Target, a DUF1318 domain-containing protein from Sphingomonas (possibly a single domain of it): MTRALLLGGVLLLAAPGAAQTPALDAARNAGQIGERFDGYIGVASPVTPAVRSQVAAINIRRRTLYSNLAASRSATPQDVGITAGCQLLGRVGPGQAYMLLDGVWRRRGPGQPAPVPDYCG

Starting binder, a nanobody: EVQLVESGGGVVQPGRSLRLSCAASGFTFSFSIMHWVRQAPGKGLEWIGNIYAGGNTNYNPSLKSLVTISRDDSTNTLYLQMNSLRAEDTAIYYCARERPGEDALAYWGKGTLVTVSS

Folding the sequences together gives this model.
Amino acid sequence: MTRALLLGGVLLLAAPGAAQTPALDAARNAGQIGERFDGYIGVASPVTPAVRSQVAAINIRRRTLYSNLAASRSATPQDVGITAGCQLLGRVGPGQAYMLLDGVWRRRGPGQPAPVPDYCG
Amino acid sequence: EVQLVESGGGVVQPGRSLRLSCAASGFTFSFSIMHWVRQAPGKGLEWIGNIYAGGNTNYNPSLKSLVTISRDDSTNTLYLQMNSLRAEDTAIYYCARERPGEDALAYWGKGTLVTVSS
């Protein structure tokens, strides 16, 4: 069952993590961090403590957002996170890392579409 | 609410095999990362392995040849197959669900006791 339409109003792109930090951007472009299918940022390879702390802070804010949206929509935070993940995976740029349901970290290739799974619709 | 219930423990002779089950409810099991952990008497927690939502597994290298983790998303059940059991495999075996975005296992079952004894 696809839930992508339920999160059309999710403002994850406007969340606090949308502000540019050079270290976070560099880690993302180097494939050291990336979007996971469940709506959270993961660490694919070693990063500095500063980047790890920034990732943790973003995930805390995302968890709060997903929990609040879930309550208002009679959904679970897990369902909200997975639906948000569909939108976030759609914004993975060339060379950036991502992790789908199988738990494997991949990099988006230059000629490949964004790694949006079929269940996202 | 999240519930995890292990079963299949008991007394088993050395050299035998045993399959443990973990019945899950209260969440979307097919999209969850699940783990097995054990605790031998007087010892700390020992991670056995995990299984991703898509079925890929990772194992504790010291246990890799002895265990297999599988899942049945149609019945919301996690499995642990253990082979060639030894006395040191006596432990309480727990299934656990990973909390996304954290390096912690947030939801645990009550455990099932496996005793390997002649």

The target's site combines a hydrophobic patch (Phe37, Ile82, Leu101, Tyr119), a stretch from Met99 to Gly103, the polar pair Gln78 and Asp79, and a region around Tyr40 and Arg63. The nanobody meets it with the loops CDR1, CDR2 and CDR3. Numbering runs sequentially along each chain, and all substitutions are in the binder. Every structure and binding outcome here is computed, not measured.

## Gly101 to Tyr

Problem: Is the binder predicted to be weaker or stronger with Gly101 to Tyr?

Solution: Weaker than the starting design. In CDR3, Gly101 only grazes the target's Tyr40, Asn59 and Arg63. Tyrosine lies against them and hydrogen bonds to Arg63, but the binder's Glu102 stops resting on that arginine. The ring may gain its contacts at the expense of the loop's existing fit.

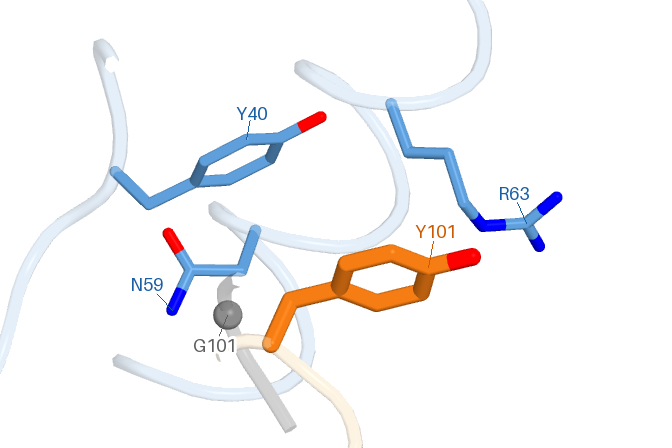
Gly101 to Tyr, old residue in gray and new in orange, with the target's Tyr40, Asn59 and Arg63 in blue. In every panel, a dashed line is a polar contact in that particular model; only those that persist from model to model count as bonds in the text.

## Ser32 to Asp

Problem: Which word fits predicted binding after Ser32 to Asp: stronger or weaker?

Solution: Weaker, by a wide margin. This CDR1 serine hydrogen bonds to the target's Gln78, whereas aspartate hardly engages it. A larger, charged group is probably costly to place at the interface without a good partner.

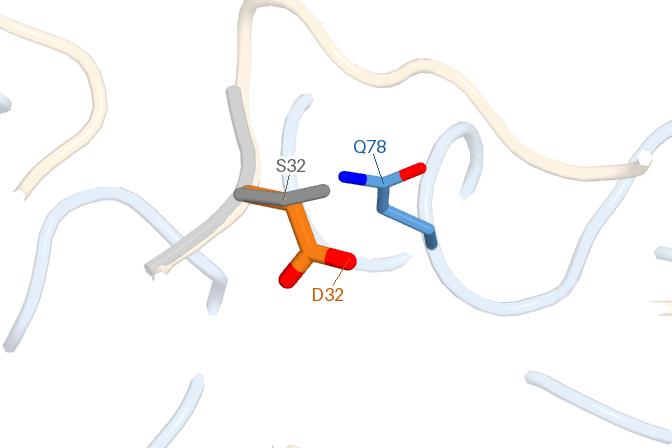
Ser32 to Asp beside the target's Gln78.

## Positions 52, 53, 54 and 99

Problem: Do Tyr52 to Trp, Ala53 to Pro, Gly54 to Ala and Arg99 to Phe together improve the fit?

Solution: No, predicted binding is about unchanged. In CDR2, Trp52 and Pro53 both reach the target's Phe37, and Ala54 settles against its Leu101 and Asp102. Proline, which has no amide hydrogen, gives up position 53's backbone hydrogen bond with target Leu101. In CDR3, Phe99 keeps contact with the target's Arg63 without a like charge. The binder's Gly101 gains a backbone hydrogen bond to target Asp38, while its Glu102 loses packing against Arg63. Gains and losses may cancel, and the starting design stays.

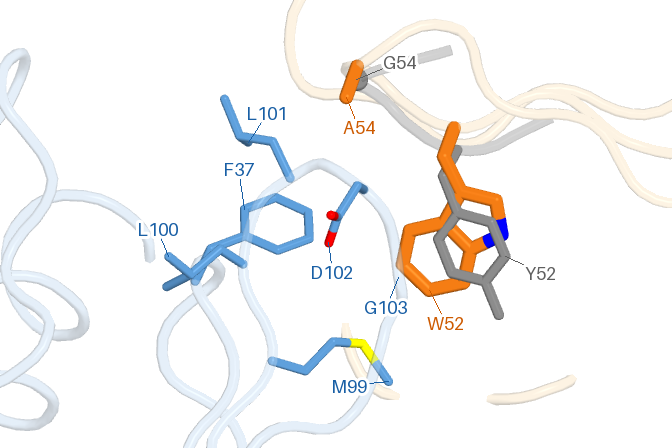
Tyr52 to Trp and Gly54 to Ala with the target's Phe37 and Met99 through Gly103.

## Tyr52 to Asn

Problem: If the Tyr52 to Asn variant were built, would it beat the best design so far?

Solution: Probably not; it is predicted to fall short. Asparagine keeps tyrosine's contact with the target's Asp102 and Gly103 but no longer reaches Met99. This suggests that a large ring covers the stretch better than a short polar group.

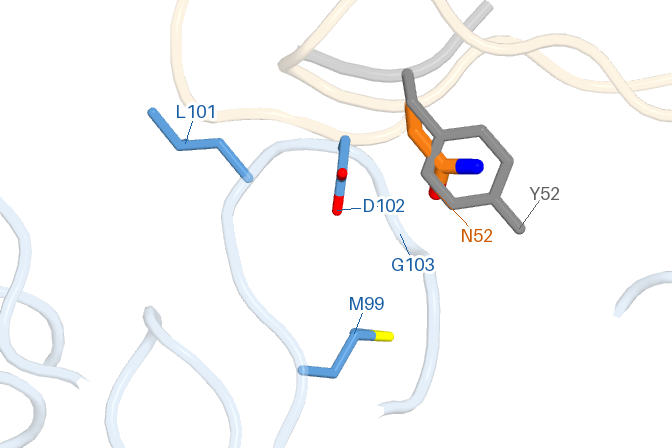
Tyr52 to Asn near the target's Met99, Leu101, Asp102 and Gly103.

## Phe31 to Val

Problem: Is Phe31 to Val tolerated without loss of predicted affinity?

Solution: No, the predicted loss is large. Phe31 in CDR1 nestles among the target's Phe37, Ile82, Leu101 and Tyr119. With valine, the binder cannot be placed reliably on the target. Valine is hydrophobic too, but probably too short to fill the patch as a flat aromatic ring does.

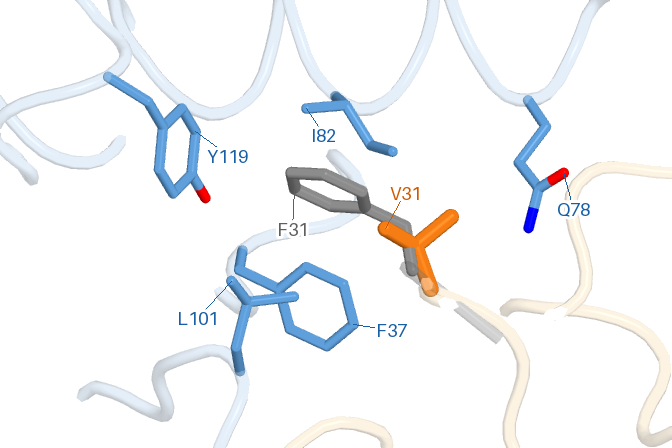
Phe31 to Val among the target's Phe37, Gln78, Ile82, Leu101 and Tyr119.

## Phe27 to Trp

Problem: Weaker or stronger: the modelled binder with Phe27 to Trp?

Solution: Binding is predicted to be weaker. Either ring at this CDR1 position only brushes the target's Gln78, but with tryptophan the binder's Ser32 loses its hydrogen bond to that glutamine. The bulkier ring may act indirectly, by shifting the loop.

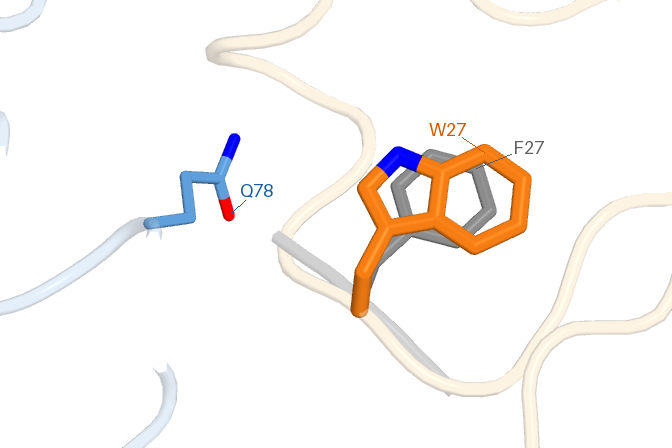
Phe27 to Trp near the target's Gln78.

## Positions 27, 31, 53 and 100

Problem: Is stronger or weaker the word for a variant with Phe27 to Leu, Phe31 to Ile, Ala53 to Ile and Pro100 to Arg?

Solution: Far weaker in prediction, with no dependable bound arrangement. Beforehand, Phe31 fills the hydrophobic patch, Ala53 lies against the target's Leu101, and Pro100 rests on target Tyr40 while its backbone hydrogen bonds to Arg63. Losing the Phe31 ring is a plausible cause, but no substitution is isolated here.

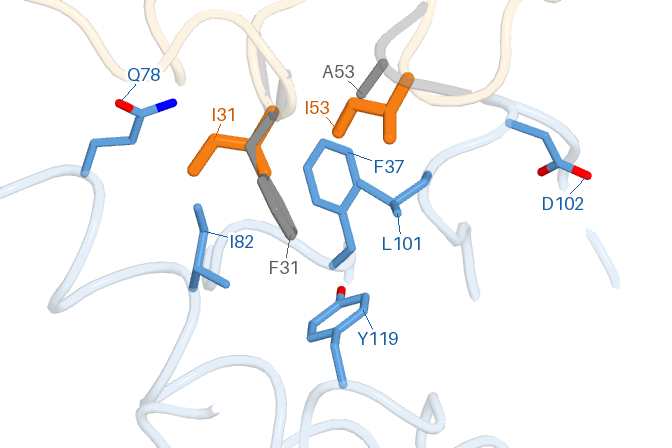
Phe31 to Ile and Ala53 to Ile, laid onto the earlier design's pose, with the target's Phe37, Ile82, Leu101 and Tyr119.

## Positions 31, 52, 54 and 101

Problem: Do Phe31 to Val, Tyr52 to Asp, Gly54 to Leu and Gly101 to Arg improve complementarity?

Solution: No, predicted binding worsens sharply, and no trustworthy complex emerges. The variant removes the rings that cover the target's hydrophobic patch and its Met99 to Gly103 stretch. Phe31 to Val alone has a similar effect, so the other substitutions cannot be judged.

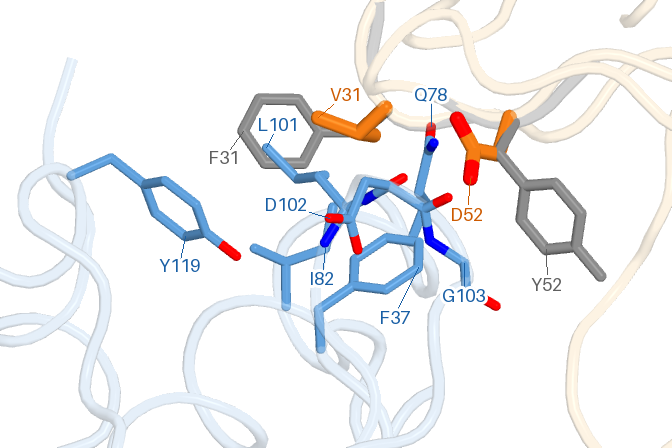
Phe31 to Val and Tyr52 to Asp, laid onto the earlier design's pose, with the target's Phe37, Ile82, Leu101 and Asp102.

## Arg97 to Thr

Problem: Would a binder built with Arg97 to Thr outdo the best design so far?

Solution: Probably not; they are predicted to be about even, so arginine stays. Arg97 in CDR3 skims the target's Gln78, and threonine makes no lasting contact. The binder's Ser32 loses its hydrogen bond to Gln78, while its Arg99 no longer holds a like charge near target Arg63. These effects may offset each other.

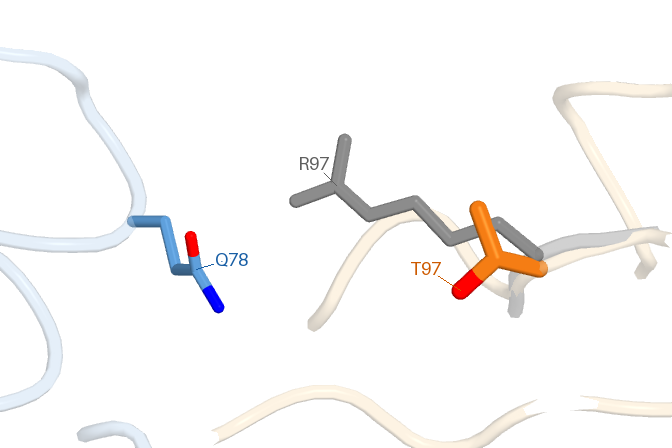
Arg97 to Thr near the target's Gln78.

## Positions 28, 31, 53 and 101

Problem: Can the binder take Thr28 to Val, Phe31 to Val, Ala53 to Leu and Gly101 to Glu without losing predicted affinity?

Solution: No, predicted affinity falls steeply, and the binder's placement becomes uncertain. Thr28 in CDR1 hydrogen bonds to the target's Asp79 and, through its backbone, to Gln78. Valine lacks its hydroxyl, although Phe31 to Val could account for the result by itself.

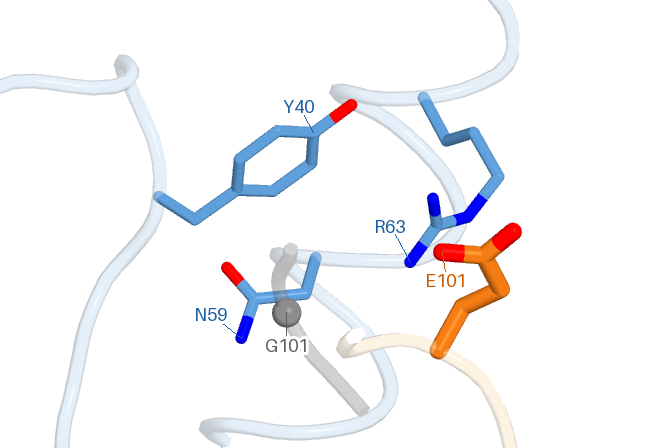
Gly101 to Glu, laid onto the earlier design's pose, with the target's Tyr40, Asn59 and Arg63.

## Gly101 to Phe

Problem: Does Gly101 to Phe make the modelled binder weaker or stronger?

Solution: The prediction is weaker. Where glycine makes only glancing contact, phenylalanine presses against the target's Tyr40, Asn59 and Arg63, and also reaches Ile60. As with tyrosine, the binder's Glu102 loses its packing against Arg63, which suggests that ring bulk, with or without a hydroxyl, is the difficulty.

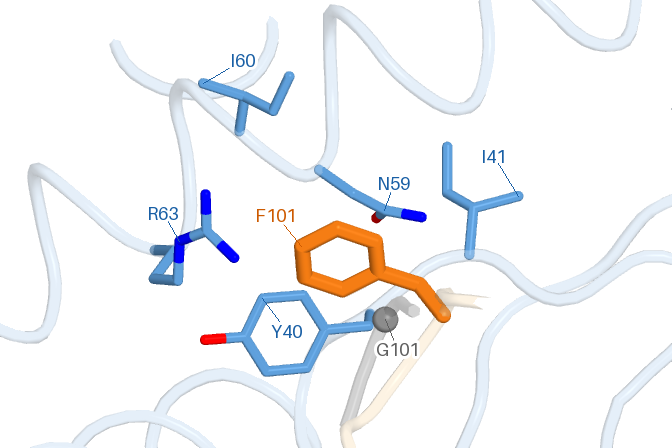
Gly101 to Phe with the target's Tyr40, Asn59, Ile60 and Arg63.

## Gly54 to Ala

Problem: Pick the word for predicted binding with Gly54 to Ala alone: stronger or weaker?

Solution: Stronger, and this becomes the best design so far. Alanine keeps glycine's backbone hydrogen bond with the target's Leu101 and adds close contact with Leu101 and Asp102. The methyl group probably fills a small gap and may steady CDR2, apparently outweighing lost contact between the binder's Tyr52 and target Met99.

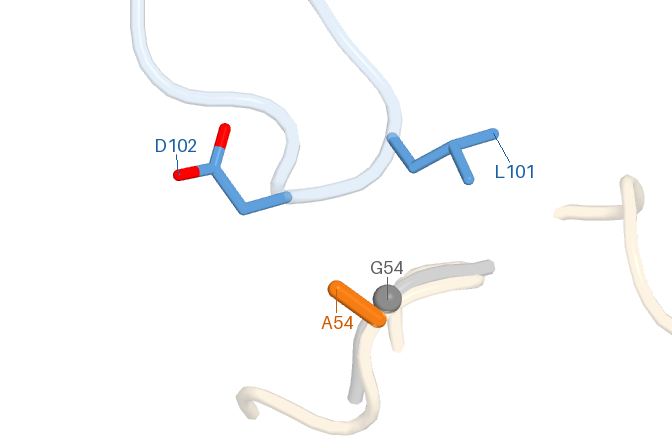
Gly54 to Ala beside the target's Leu101 and Asp102.

## Positions 33, 52, 53 and 104

Problem: With Ala54 in place, do Ile33 to Val, Tyr52 to Trp, Ala53 to Pro and Ala104 to Thr improve the interface?

Solution: Yes, predicted binding improves, and all four are carried forward. Trp52 keeps contact with the target's Asp102 and Gly103 and extends to Phe37 and Met99. Pro53 loses the backbone hydrogen bond with target Leu101 but stays against it and reaches Phe37. Val33 gives up a faint contact with target Arg36, and position 104 has no steady contact either way. Broader hydrophobic coverage by CDR2 is a plausible explanation, but the credit belongs to the set.

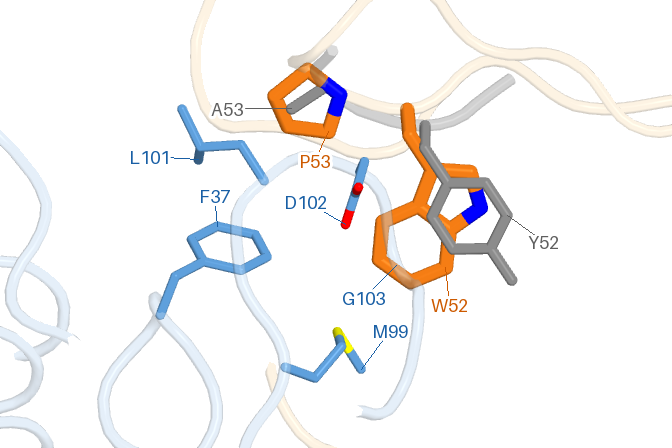
Tyr52 to Trp and Ala53 to Pro with the target's Phe37, Met99, Leu101, Asp102 and Gly103.

## Ala106 to Asp

Problem: Assuming the Ala106 to Asp variant were built, would it beat the best design so far?

Solution: Most likely, yes; it is predicted to bind better and is kept. Neither residue at this CDR3 position touches the target steadily. The binder's Pro53 loses contact with target Phe37, and its Arg97 loses a hydrogen bond that the preceding design makes to target Gln78. The contacts do not explain the gain.

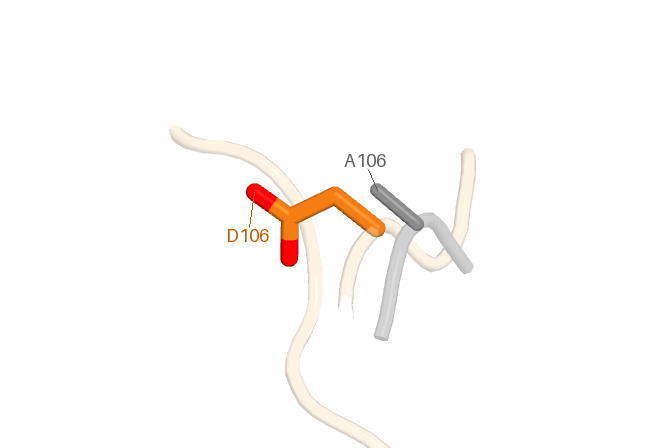
Ala106 to Asp, with no target residue close enough to be drawn.

## Ser32 to Val

Problem: Is Ser32 to Val tolerated with predicted affinity intact?

Solution: No, predicted affinity drops. Valine has no hydroxyl to hydrogen bond with the target's Gln78 and scarcely meets it. Together with the aspartate result, this suggests that the position suits a small, uncharged polar side chain.

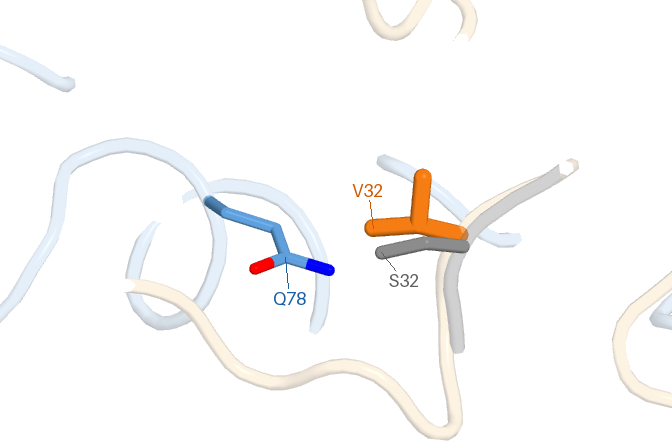
Ser32 to Val beside the target's Gln78.

## Gly101 to Asp

Problem: Weaker or stronger, in prediction: the binder with Gly101 to Asp?

Solution: Much weaker. In the best design so far, the Gly101 backbone hydrogen bonds to the target's Asp38. Aspartate trades this for contact with target Tyr40 and a salt bridge with Arg63, while the binder's Pro100 loses its backbone hydrogen bond to that arginine. Like the rings, it seems to disturb how neighboring residues hold Arg63.

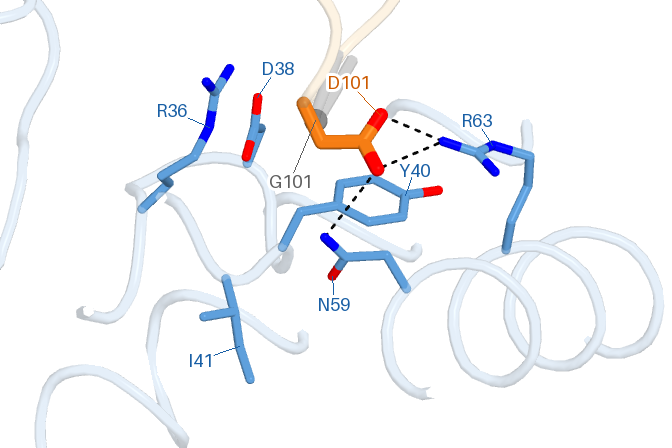
Gly101 to Asp with the target's Asp38, Tyr40, Asn59 and Arg63.

## The resulting design

The overall best is the Ala106 to Asp variant: EVQLVESGGGVVQPGRSLRLSCAASGFTFSFSVMHWVRQAPGKGLEWIGNIWPAGNTNYNPSLKSLVTISRDDSTNTLYLQMNSLRAEDTAIYYCARERPGEDTLDYWGKGTLVTVSS

It also carries Ile33 to Val, Tyr52 to Trp, Ala53 to Pro, Gly54 to Ala and Ala104 to Thr. It is predicted to bind far better than the starting design, with a confidently modelled interface.

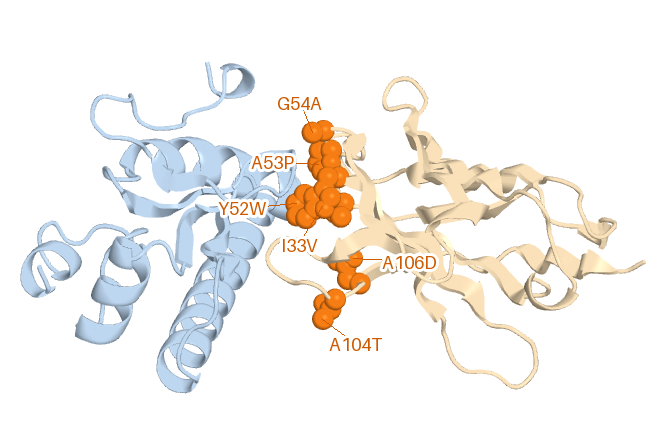
The whole final complex, with the target pale blue, the binder pale orange and side chains that differ from the start as orange spheres.

## What the target wants

In CDR1, the predictions favor an aromatic Phe31 against the target's Phe37, Ile82, Leu101 and Tyr119. Nearby, the small polar Thr28 and Ser32 supply hydrogen bonds to the target's Gln78 and Asp79.

In CDR2, they favor a large ring at 52 and alanine at 54, whose backbone pairs with target Leu101, while Asn56 hydrogen bonds to the backbone of target Asp102. Trp52 and Pro53 are supported only as part of a group.

In CDR3, they favor glycine at 101, with Pro100 against the target's Asp38 and Tyr40, and Glu102 forming a salt bridge with target Arg63. Asp106 is favored for reasons the contacts leave open.

The predictions argue against shrinking the binder's rings at 31 or 52, enlarging Phe27 to tryptophan, replacing Ser32 with a charged or hydrophobic residue, and putting a ring or aspartate at 101, even when it makes new contacts.